# Mutating a nanobody against a DUF1858 domain-containing protein

The target is a DUF1858 domain-containing protein, or possibly one domain of it. Its site is largely helical, mixing nonpolar side chains with polar and charged ones.

Target sequence: MTVYYTIMGYFPVLRRKMDAEFKRVGFKNIKEKRWFLNKVLGKAPYLSNMSIMEMERVISELQKYNNVSEIE

Starting nanobody: EVQLVESGGGVVQPGRSLRLSCAASGFTLSEHVIHWVRQAPGKGLEWIGNIWLGGGTLYNPSLKSLVTISRDDSTNTLYLQMNSLRAEDTAIYYCARVGDSGYTFGYWGKGTLVTVSS

A model of the two together, with the target as the first chain:
């Protein structure tokens, strides 16, 4: 059985990556995550409603940090 | 303007390795998430993996042990290393960037054909 990934099929993999990055940096609750979404995107969409580009941007920004305390 | 040009495809025997290149112009690779995707004859697109701004990579779980993506920032070039090639790896291989809509790949090369044949 061949599995075909579309850009939408990429979504579950990308979502797991974003969740892992939030955890690695030390975000503890949804309030902190939504603050960061607003900082990066100018808005705080529900995680289930994020576009691929929005998730890629948020992950890319998270990758600049090792700890949430580094973020102004 | 944004351009992506794939190269390095050709006919290769099963079990061999092949490295594909993607030369980018009009933008800096290290400022974007760049993807490798492929399309086998008569099939839909298959996402292979990507490379992130800091050099981290993410792969399709079904291909993870067979491929490696890397980037050379000094030449603005992306690479796909493929090992242990099989007949089912025959496909046109593309490098791609998500388009301005944020939902589709909007920037593609013309692709490079890899044929795995004994």
């Amino acid at each position: 059985m061949t599995v075909y990934y579309t850009i939408m099929g990429y979504f579950p993999v990308l979502r797991r990556k974003m969740d892992a990055e939030f955890k690695r940096v030390g975000f503890k609750n949804i309030k902190e995550k939504r603050w960061f979404l607003n900082k990066v995107l100018g808005k705080a969409p529900y995680l289930s409603n994020m576009s691929i580009m929005e998730m890629e941007r948020v992950i890319s920004e998270l990758q600049k940090y090792n700890n949430v305390s580094e973020i102004e | 303007e944004v351009q992506l040009v794939e190269s390095g495809g050709g006919v290769v025997q099963p079990g061999r390795s092949l490295r594909l290149s993607c030369a980018a112009s009009g933008f800096t690779l290290s400022e974007h998430v760049i993807h490798w995707v492929r399309q086998a004859p008569g099939k839909g697109l298959e996402w292979i993996g990507n490379i992130w701004l800091g050099g981290g990579t993410l792969y399709n779980p079904s291909l993870k042990s067979l491929v490696t993506i890397s980037r050379d920032d000094s030449t603005n070039t992306l690479y796909l290393q493929m090992n242990s090639l099989r007949a089912e790896d025959t496909a046109i291989y593309y490098c791609a960037r998500v388009g301005d809509s944020g939902y589709t790949f909007g920037y593609w090369g013309k692709g490079t054909l890899v044929t795995v044949s004994s």

In the starting complex, the nanobody covers the target's Tyr10, Val13 and Leu14, along with a stretch from Ser51 to Ile59. Numbering runs sequentially along each chain and follows no antibody scheme. Nothing here has been tested at the bench: all structures and outcomes are computed. Each mutant is built from and compared with the running best, initially the starting nanobody.

## V33W, W52R, L58R, V98I

Q: Binder Val33 rests on target Glu56, Trp52 on target Leu14, Glu56 and Ile59, Leu58 on target Val13 and Lys17, and Val98 on target Met53. What follows from enlarging both valines and introducing two arginines?

A: The mutant is a far poorer predicted binder, with no reliable placement. Arginine may be ill suited to these partly nonpolar contacts near target Lys17, but no single mutation can be blamed.

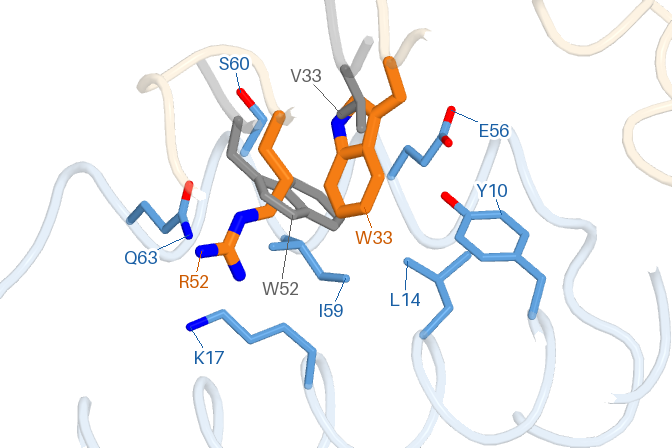
V33W and W52R near target Leu14, Glu56 and Ile59, with old side chains gray, new ones orange and target residues blue. Only one of the repeated predictions is pictured each time, with dashes for its possible hydrogen bonds; the text follows the consensus of the predictions, so the two can differ.

## V33T, G102F

Q: Binder Val33 meets target Glu56, while Gly102 hydrogen-bonds, backbone to backbone, with target Ile52 and Met53. How do threonine and phenylalanine fare?

A: The pair is predicted to be deleterious, and the binding geometry is uncertain. A ring replacing glycine could obstruct the close approach of the backbones.

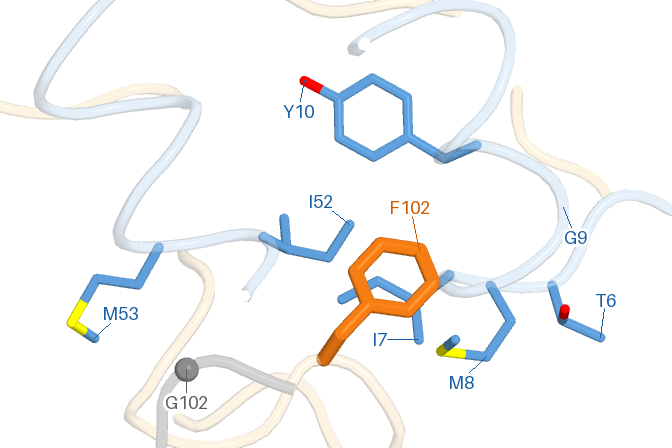
G102F, overlaid on the earlier pose, near target Tyr10, Ile52 and Met53.

## V33M, V98K, Y103Q, F105W

Q: Binder Val33, Val98, Tyr103 and Phe105 lie against target Glu56, Met53, Ser51 and Ile7, respectively. What if all four change?

A: The combination is predicted to be neutral and is not kept. Binder Met33 touches target Glu56, and Lys98 forms a salt bridge to it. Gln103 grazes target Met53, while Trp105 covers target Ile7 and Tyr10. However, the nanobody shifts and loses the hydrogen bonds from its His35 and Gly102, plausibly cancelling the gains.

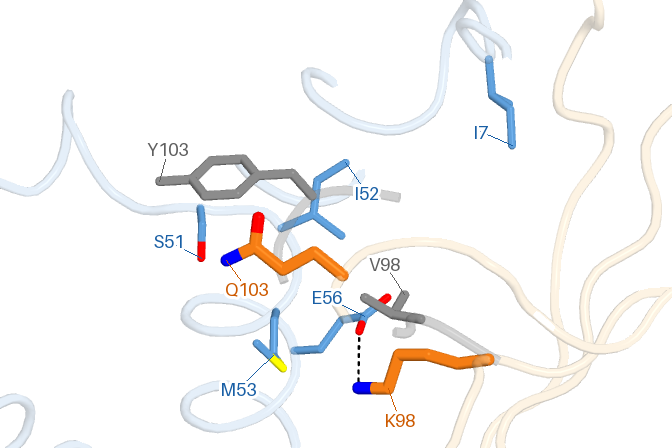
V98K and Y103Q near target Ser51, Met53 and Glu56.

## L53F, F105L

Q: Binder Leu53 in CDR2 brushes target Ser60, and Phe105 in CDR3 leans on target Ile7. What does exchanging their side chains do?

A: It gives a poorer predicted binder that cannot be placed with confidence. Either the added bulk at 53 or the lost ring at 105 might spoil the fit.

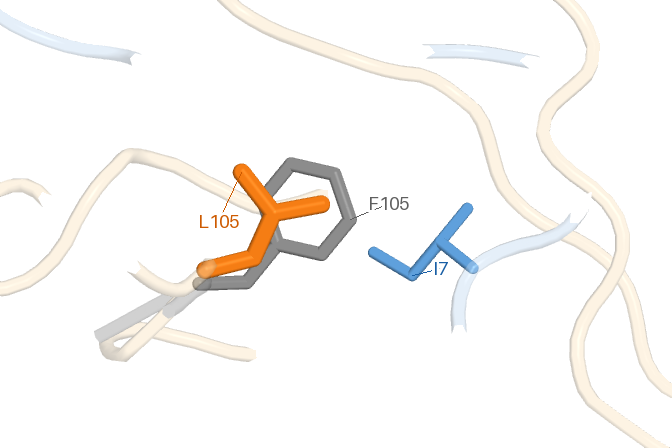
F105L beside target Ile7.

## Y103S

Q: Binder Tyr103 in CDR3 sits against target Ser51. What happens when it shrinks to serine?

A: The mutation is predicted to be neutral, so the running best stands. Serine makes no consistent contact, suggesting that the tyrosine ring contributes little.

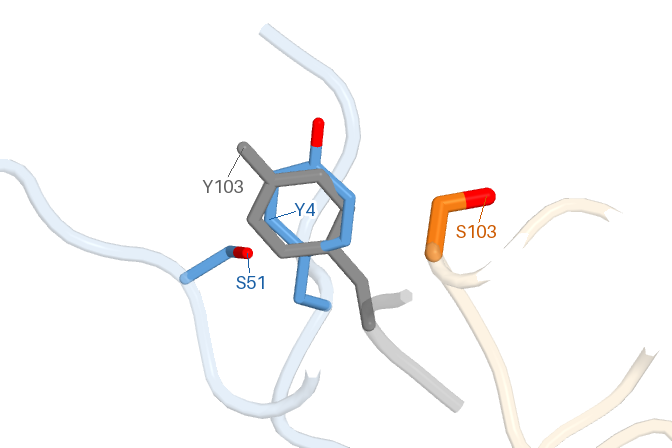
Y103S near target Tyr4 and Ser51.

## F105W

Q: Binder Phe105 contacts target Ile7. How does the larger tryptophan compare?

A: This mutant is neither a better nor a poorer predicted binder and is set aside. Trp105 reaches target Thr6 as well as Ile7, but binder Gly102 loses its hydrogen bond to target Met53, perhaps an even trade.

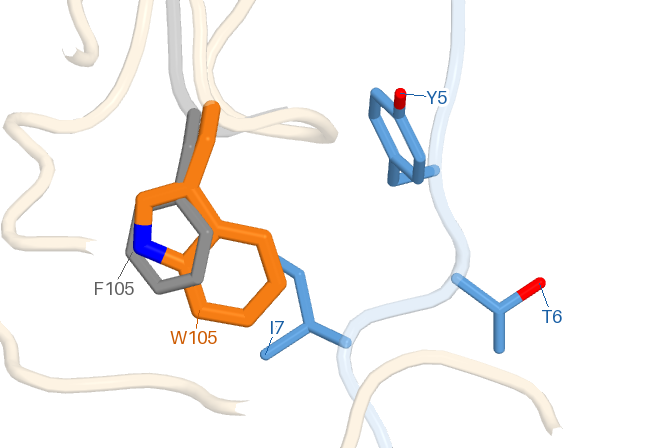
F105W near target Tyr5, Thr6 and Ile7.

## W52Y, D100V

Q: Binder Trp52 spans target Leu14, Glu56 and Ile59, whereas Asp100 only skims target Met53. What comes of tyrosine and valine here?

A: Together they are predicted to be deleterious, and no dependable pose emerges. Tyrosine's hydroxyl may sit badly against the nonpolar side chains, though the valine could also be responsible.

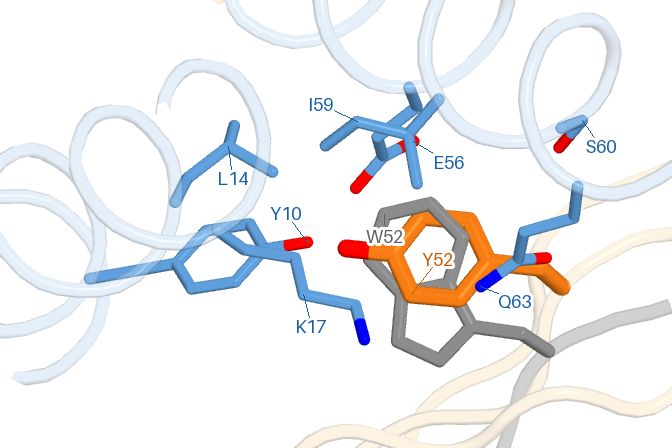
W52Y near target Leu14, Glu56 and Ile59.

## W52S

Q: What if binder Trp52, lying across target Leu14, Glu56 and Ile59, becomes serine with nothing else changed?

A: The result is a poorer predicted binder with an unresolved placement. Serine is probably too small and polar to cover this patch.

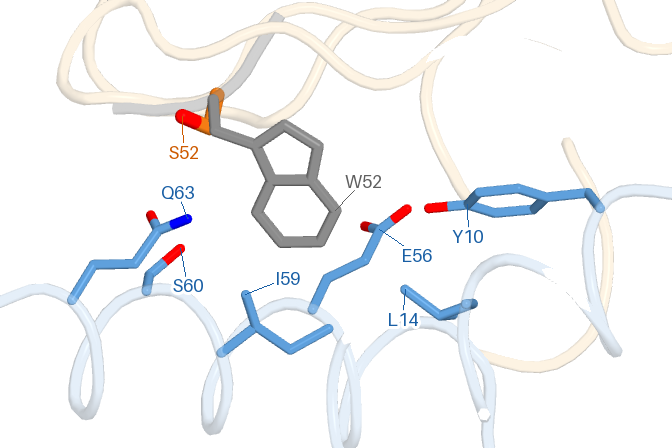
W52S near target Leu14, Glu56 and Ile59.

## Y103N

Q: Binder Tyr103 rests on target Ser51. What does asparagine do in its place?

A: It makes a better predicted binder, which becomes the running best. Asn103 keeps that contact and hydrogen-bonds to the backbone of target Ile52, while binder Trp47 gains a backbone hydrogen bond with target Met8. The amide seems to offer a reach and geometry that serine and tyrosine lack.

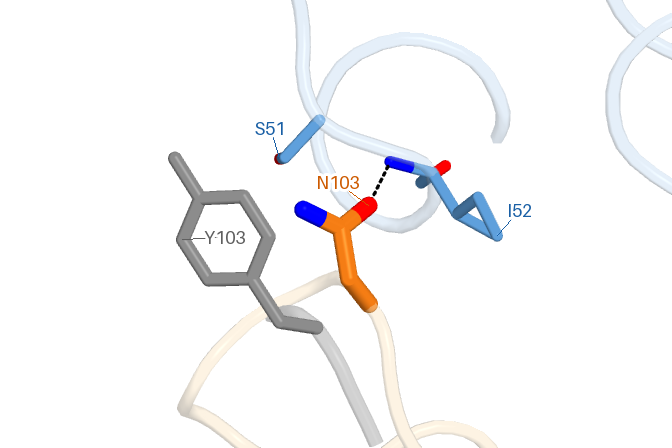
Y103N beside target Ser51 and Ile52.

## D100G

Q: Binder Asp100 in CDR3 makes glancing contact with target Met53. What is the effect of removing its side chain?

A: The change is predicted to be neutral and is not carried forward. Glycine touches the same residue just as lightly, so the aspartate appears to add little.

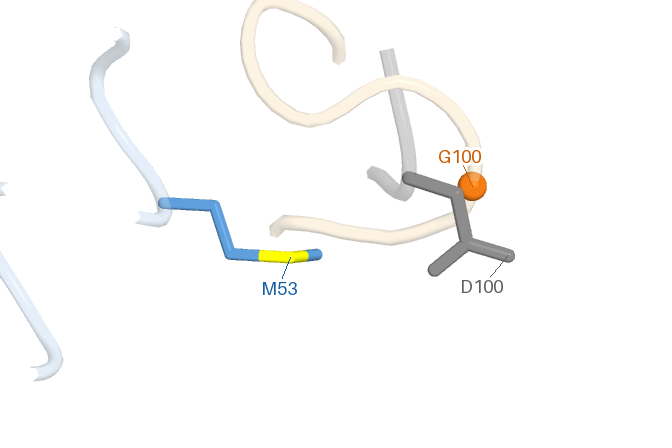
D100G beside target Met53.

## W52F, S101D

Q: Binder Trp52 covers target Leu14, Glu56 and Ile59, and Ser101 grazes target Tyr4. How do phenylalanine and aspartate compare?

A: The pair is predicted to be beneficial and joins Y103N in the running best. Phe52 retains the old contacts and adds target Lys17 and Gln63, while Asp101 has no lasting partner. Binder Leu53 settles against target Ser60, although Trp47 loses its bond to target Met8. A compact, nonpolar ring may let CDR2 sit closer to the helices.

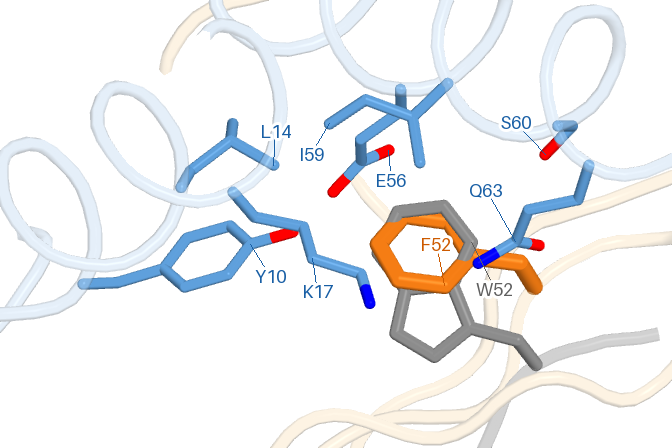
W52F near target Leu14, Lys17, Glu56, Ile59 and Gln63.

## L29I, E31D, T57P, G106E

Q: Binder Leu29, Glu31, Thr57 and Gly106, spread across the three CDRs, make no regular contact with the target. What does mutating them do?

A: A better predicted binder results, and all four enter the running best. Only Asp31 reaches the target, faintly, at Arg57. Binder Phe105 now meets target Tyr10, to which binder Asn50 loses its hydrogen bond. These contacts do not clearly explain the gain.

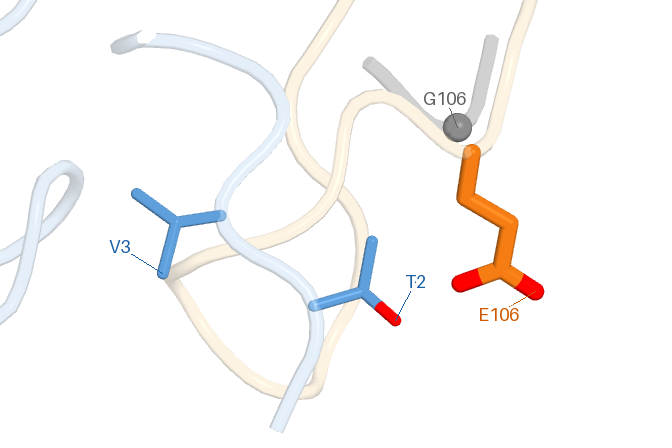
G106E near target Thr2 and Val3.

## N50S, L53H, L58I, F105Y

Q: Binder Asn50 brushes target Tyr10, and Phe105 presses against it. Leu53 touches target Ser60 and bonds to it through its own backbone, while Leu58 meets target Val13 and Lys17. What if all four are replaced?

A: The set is predicted to be strongly deleterious, leaving no trustworthy pose. Added polarity at 53 and 105, or altered branching at 58, may disturb several contacts at once.

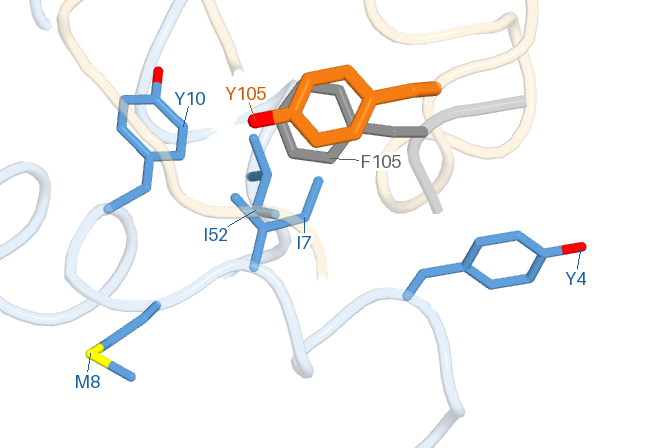
F105Y near target Ile7, Met8 and Tyr10.

## H35F, T104M

Q: Binder His35 in CDR1 lies against target Tyr10 and hydrogen-bonds to target Glu56, while Thr104 contacts target Tyr4. How do two nonpolar replacements fare?

A: They yield a much poorer predicted binder whose position is uncertain. Phenylalanine cannot make histidine's hydrogen bond, a likely cost, though methionine may contribute too.

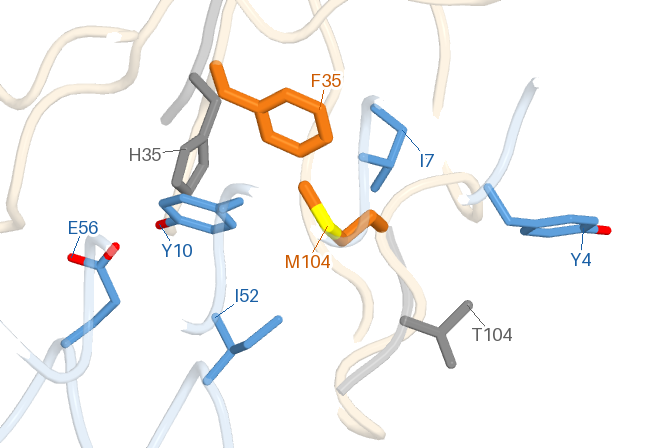
T104M and H35F near target Tyr4, Tyr10 and Glu56.

## F52W

Q: Binder Phe52 now touches target Leu14, Lys17, Glu56, Ile59, Ser60 and Gln63. What happens if tryptophan returns?

A: This lone mutation is predicted to be highly deleterious, and the complex has no convincing arrangement. Phenylalanine is therefore favored in this background, perhaps because the interface no longer has room for the larger ring it once accommodated.

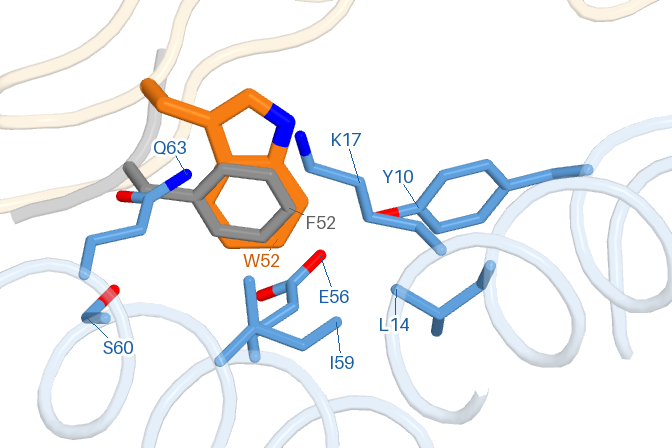
F52W near target Leu14, Lys17, Ile59 and Gln63.

## I29F, D31E, P57T, N103Y

Q: Binder Ile29 and Pro57 lack steady partners, Asp31 skims target Arg57, and Asn103 engages target Ser51 and the Ile52 backbone. What do phenylalanine at 29 and three reversions bring?

A: The mutant is a poorer predicted binder. Tyr103 still touches target Ser51 but bonds to the backbone of target Asn49 instead of Ile52, and the other new side chains make little or no contact. Binder Gly56 and Trp108 gain contacts with target Gln63 and Val3, respectively, while Pro61 leaves target Val13. Losing Asn103 is a plausible cause, given its earlier benefit alone.

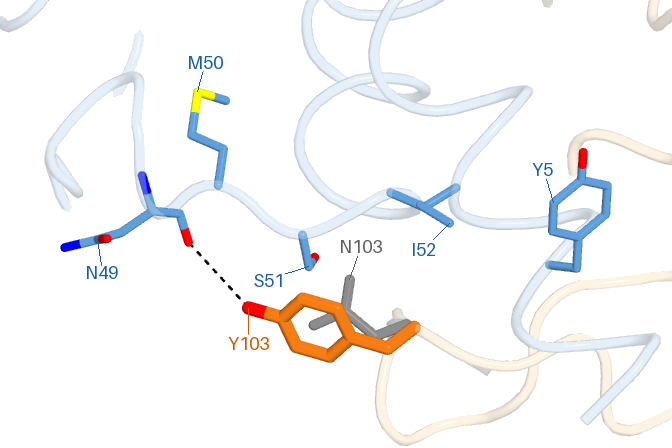
N103Y near target Asn49, Ser51 and Ile52.

## D31Q, N50I, G102K, N103F

Q: Binder Asp31 and Asn50 lightly touch target Arg57 and Tyr10, respectively. Gly102 bonds to the backbone of target Ile52 and Met53, and Asn103 to that of Ile52. How does changing all four turn out?

A: The combination is predicted to be severely deleterious. Gln31 loses contact, Ile50 still grazes target Tyr10, Lys102 only brushes target Ser51 through Met53, and Phe103 just reaches target Tyr4. The vanished CDR3 hydrogen bonds probably account for much of the decline.

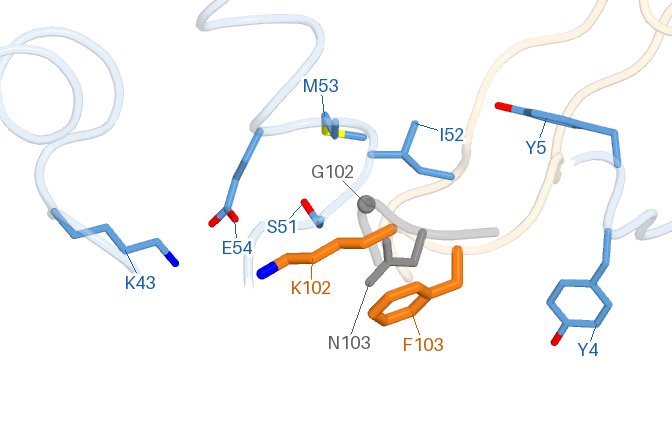
G102K and N103F near target Tyr4, Ser51, Ile52 and Met53.

## L53V, F105H

Q: Binder Leu53 holds target Ser60, and Phe105 rests on target Tyr10. What about valine and histidine?

A: This is a far poorer predicted binder, without a credible pose. A shorter side chain and a more polar ring could each weaken the packing.

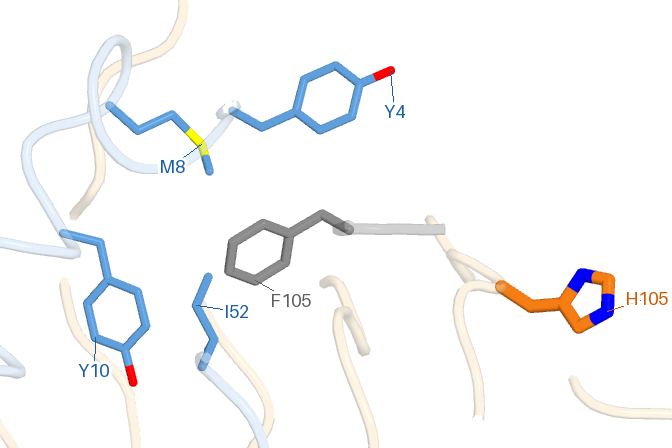
F105H, overlaid on the earlier pose, near target Tyr4, Met8 and Tyr10.

## G56T, L58M, G102V, F105L

Q: Binder Gly56 grazes target Gln63, Leu58 meets target Val13 and Lys17, Gly102 pairs with target Ile52 and Met53, and Phe105 contacts target Tyr10. What do these four mutations produce?

A: They produce a much poorer predicted binder. Thr56 rests on target Gln63, Met58 adds target Tyr10 and Leu14, and Leu105 moves to target Val3, Tyr5 and Met8. Yet Val102 lacks the bond to target Ile52, and binder Phe52 leaves target Ser60. New contacts apparently fail to compensate for a disturbed CDR3.

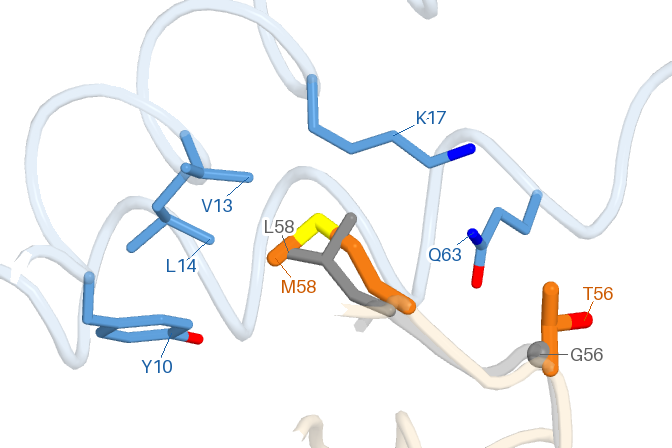
L58M and G56T near target Val13, Leu14, Lys17 and Gln63.

## The overall best: L29I, E31D, W52F, T57P, S101D, Y103N, G106E

With these mutations, the nanobody is a far better predicted binder than the starting design, although confidence in its modelled interface is only moderate.

Final sequence: EVQLVESGGGVVQPGRSLRLSCAASGFTISDHVIHWVRQAPGKGLEWIGNIFLGGGPLYNPSLKSLVTISRDDSTNTLYLQMNSLRAEDTAIYYCARVGDDGNTFEYWGKGTLVTVSS

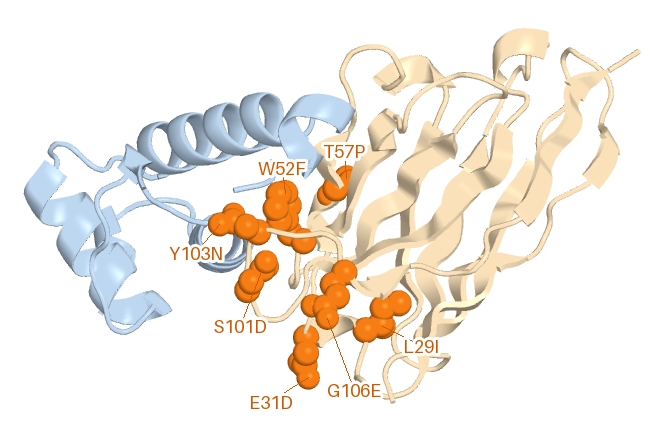
The whole final complex, with the target pale blue, the binder pale orange and side chains that differ from the start as orange spheres.

## What this target wants from a binder

The predictions favor a compact, nonpolar aromatic ring at binder position 52, against target Leu14, Ile59 and their neighbors. They also favor a CDR3 that hydrogen-bonds to the target backbone at Ile52 and Met53, with glycine at 102 and asparagine at 103. Single mutations support Phe52 and Asn103, whereas the case for Gly102 rests on combined ones.

Around these, the modelled interface uses binder His35 as a hydrogen-bond partner for target Glu56. Binder Trp47, Leu58 and Phe105 supply nonpolar cover for target Tyr10 and Val13, and Leu53 sits against target Ser60.

The predictions argue against serine at 52, or tryptophan there in the final background. Less directly, they discourage bulk at 102, losing the hydrogen bond at 35, and polar or nonaromatic replacements at 105. Extra contacts bring no predicted gain in the mutants that sacrifice Gly102's backbone hydrogen bonds.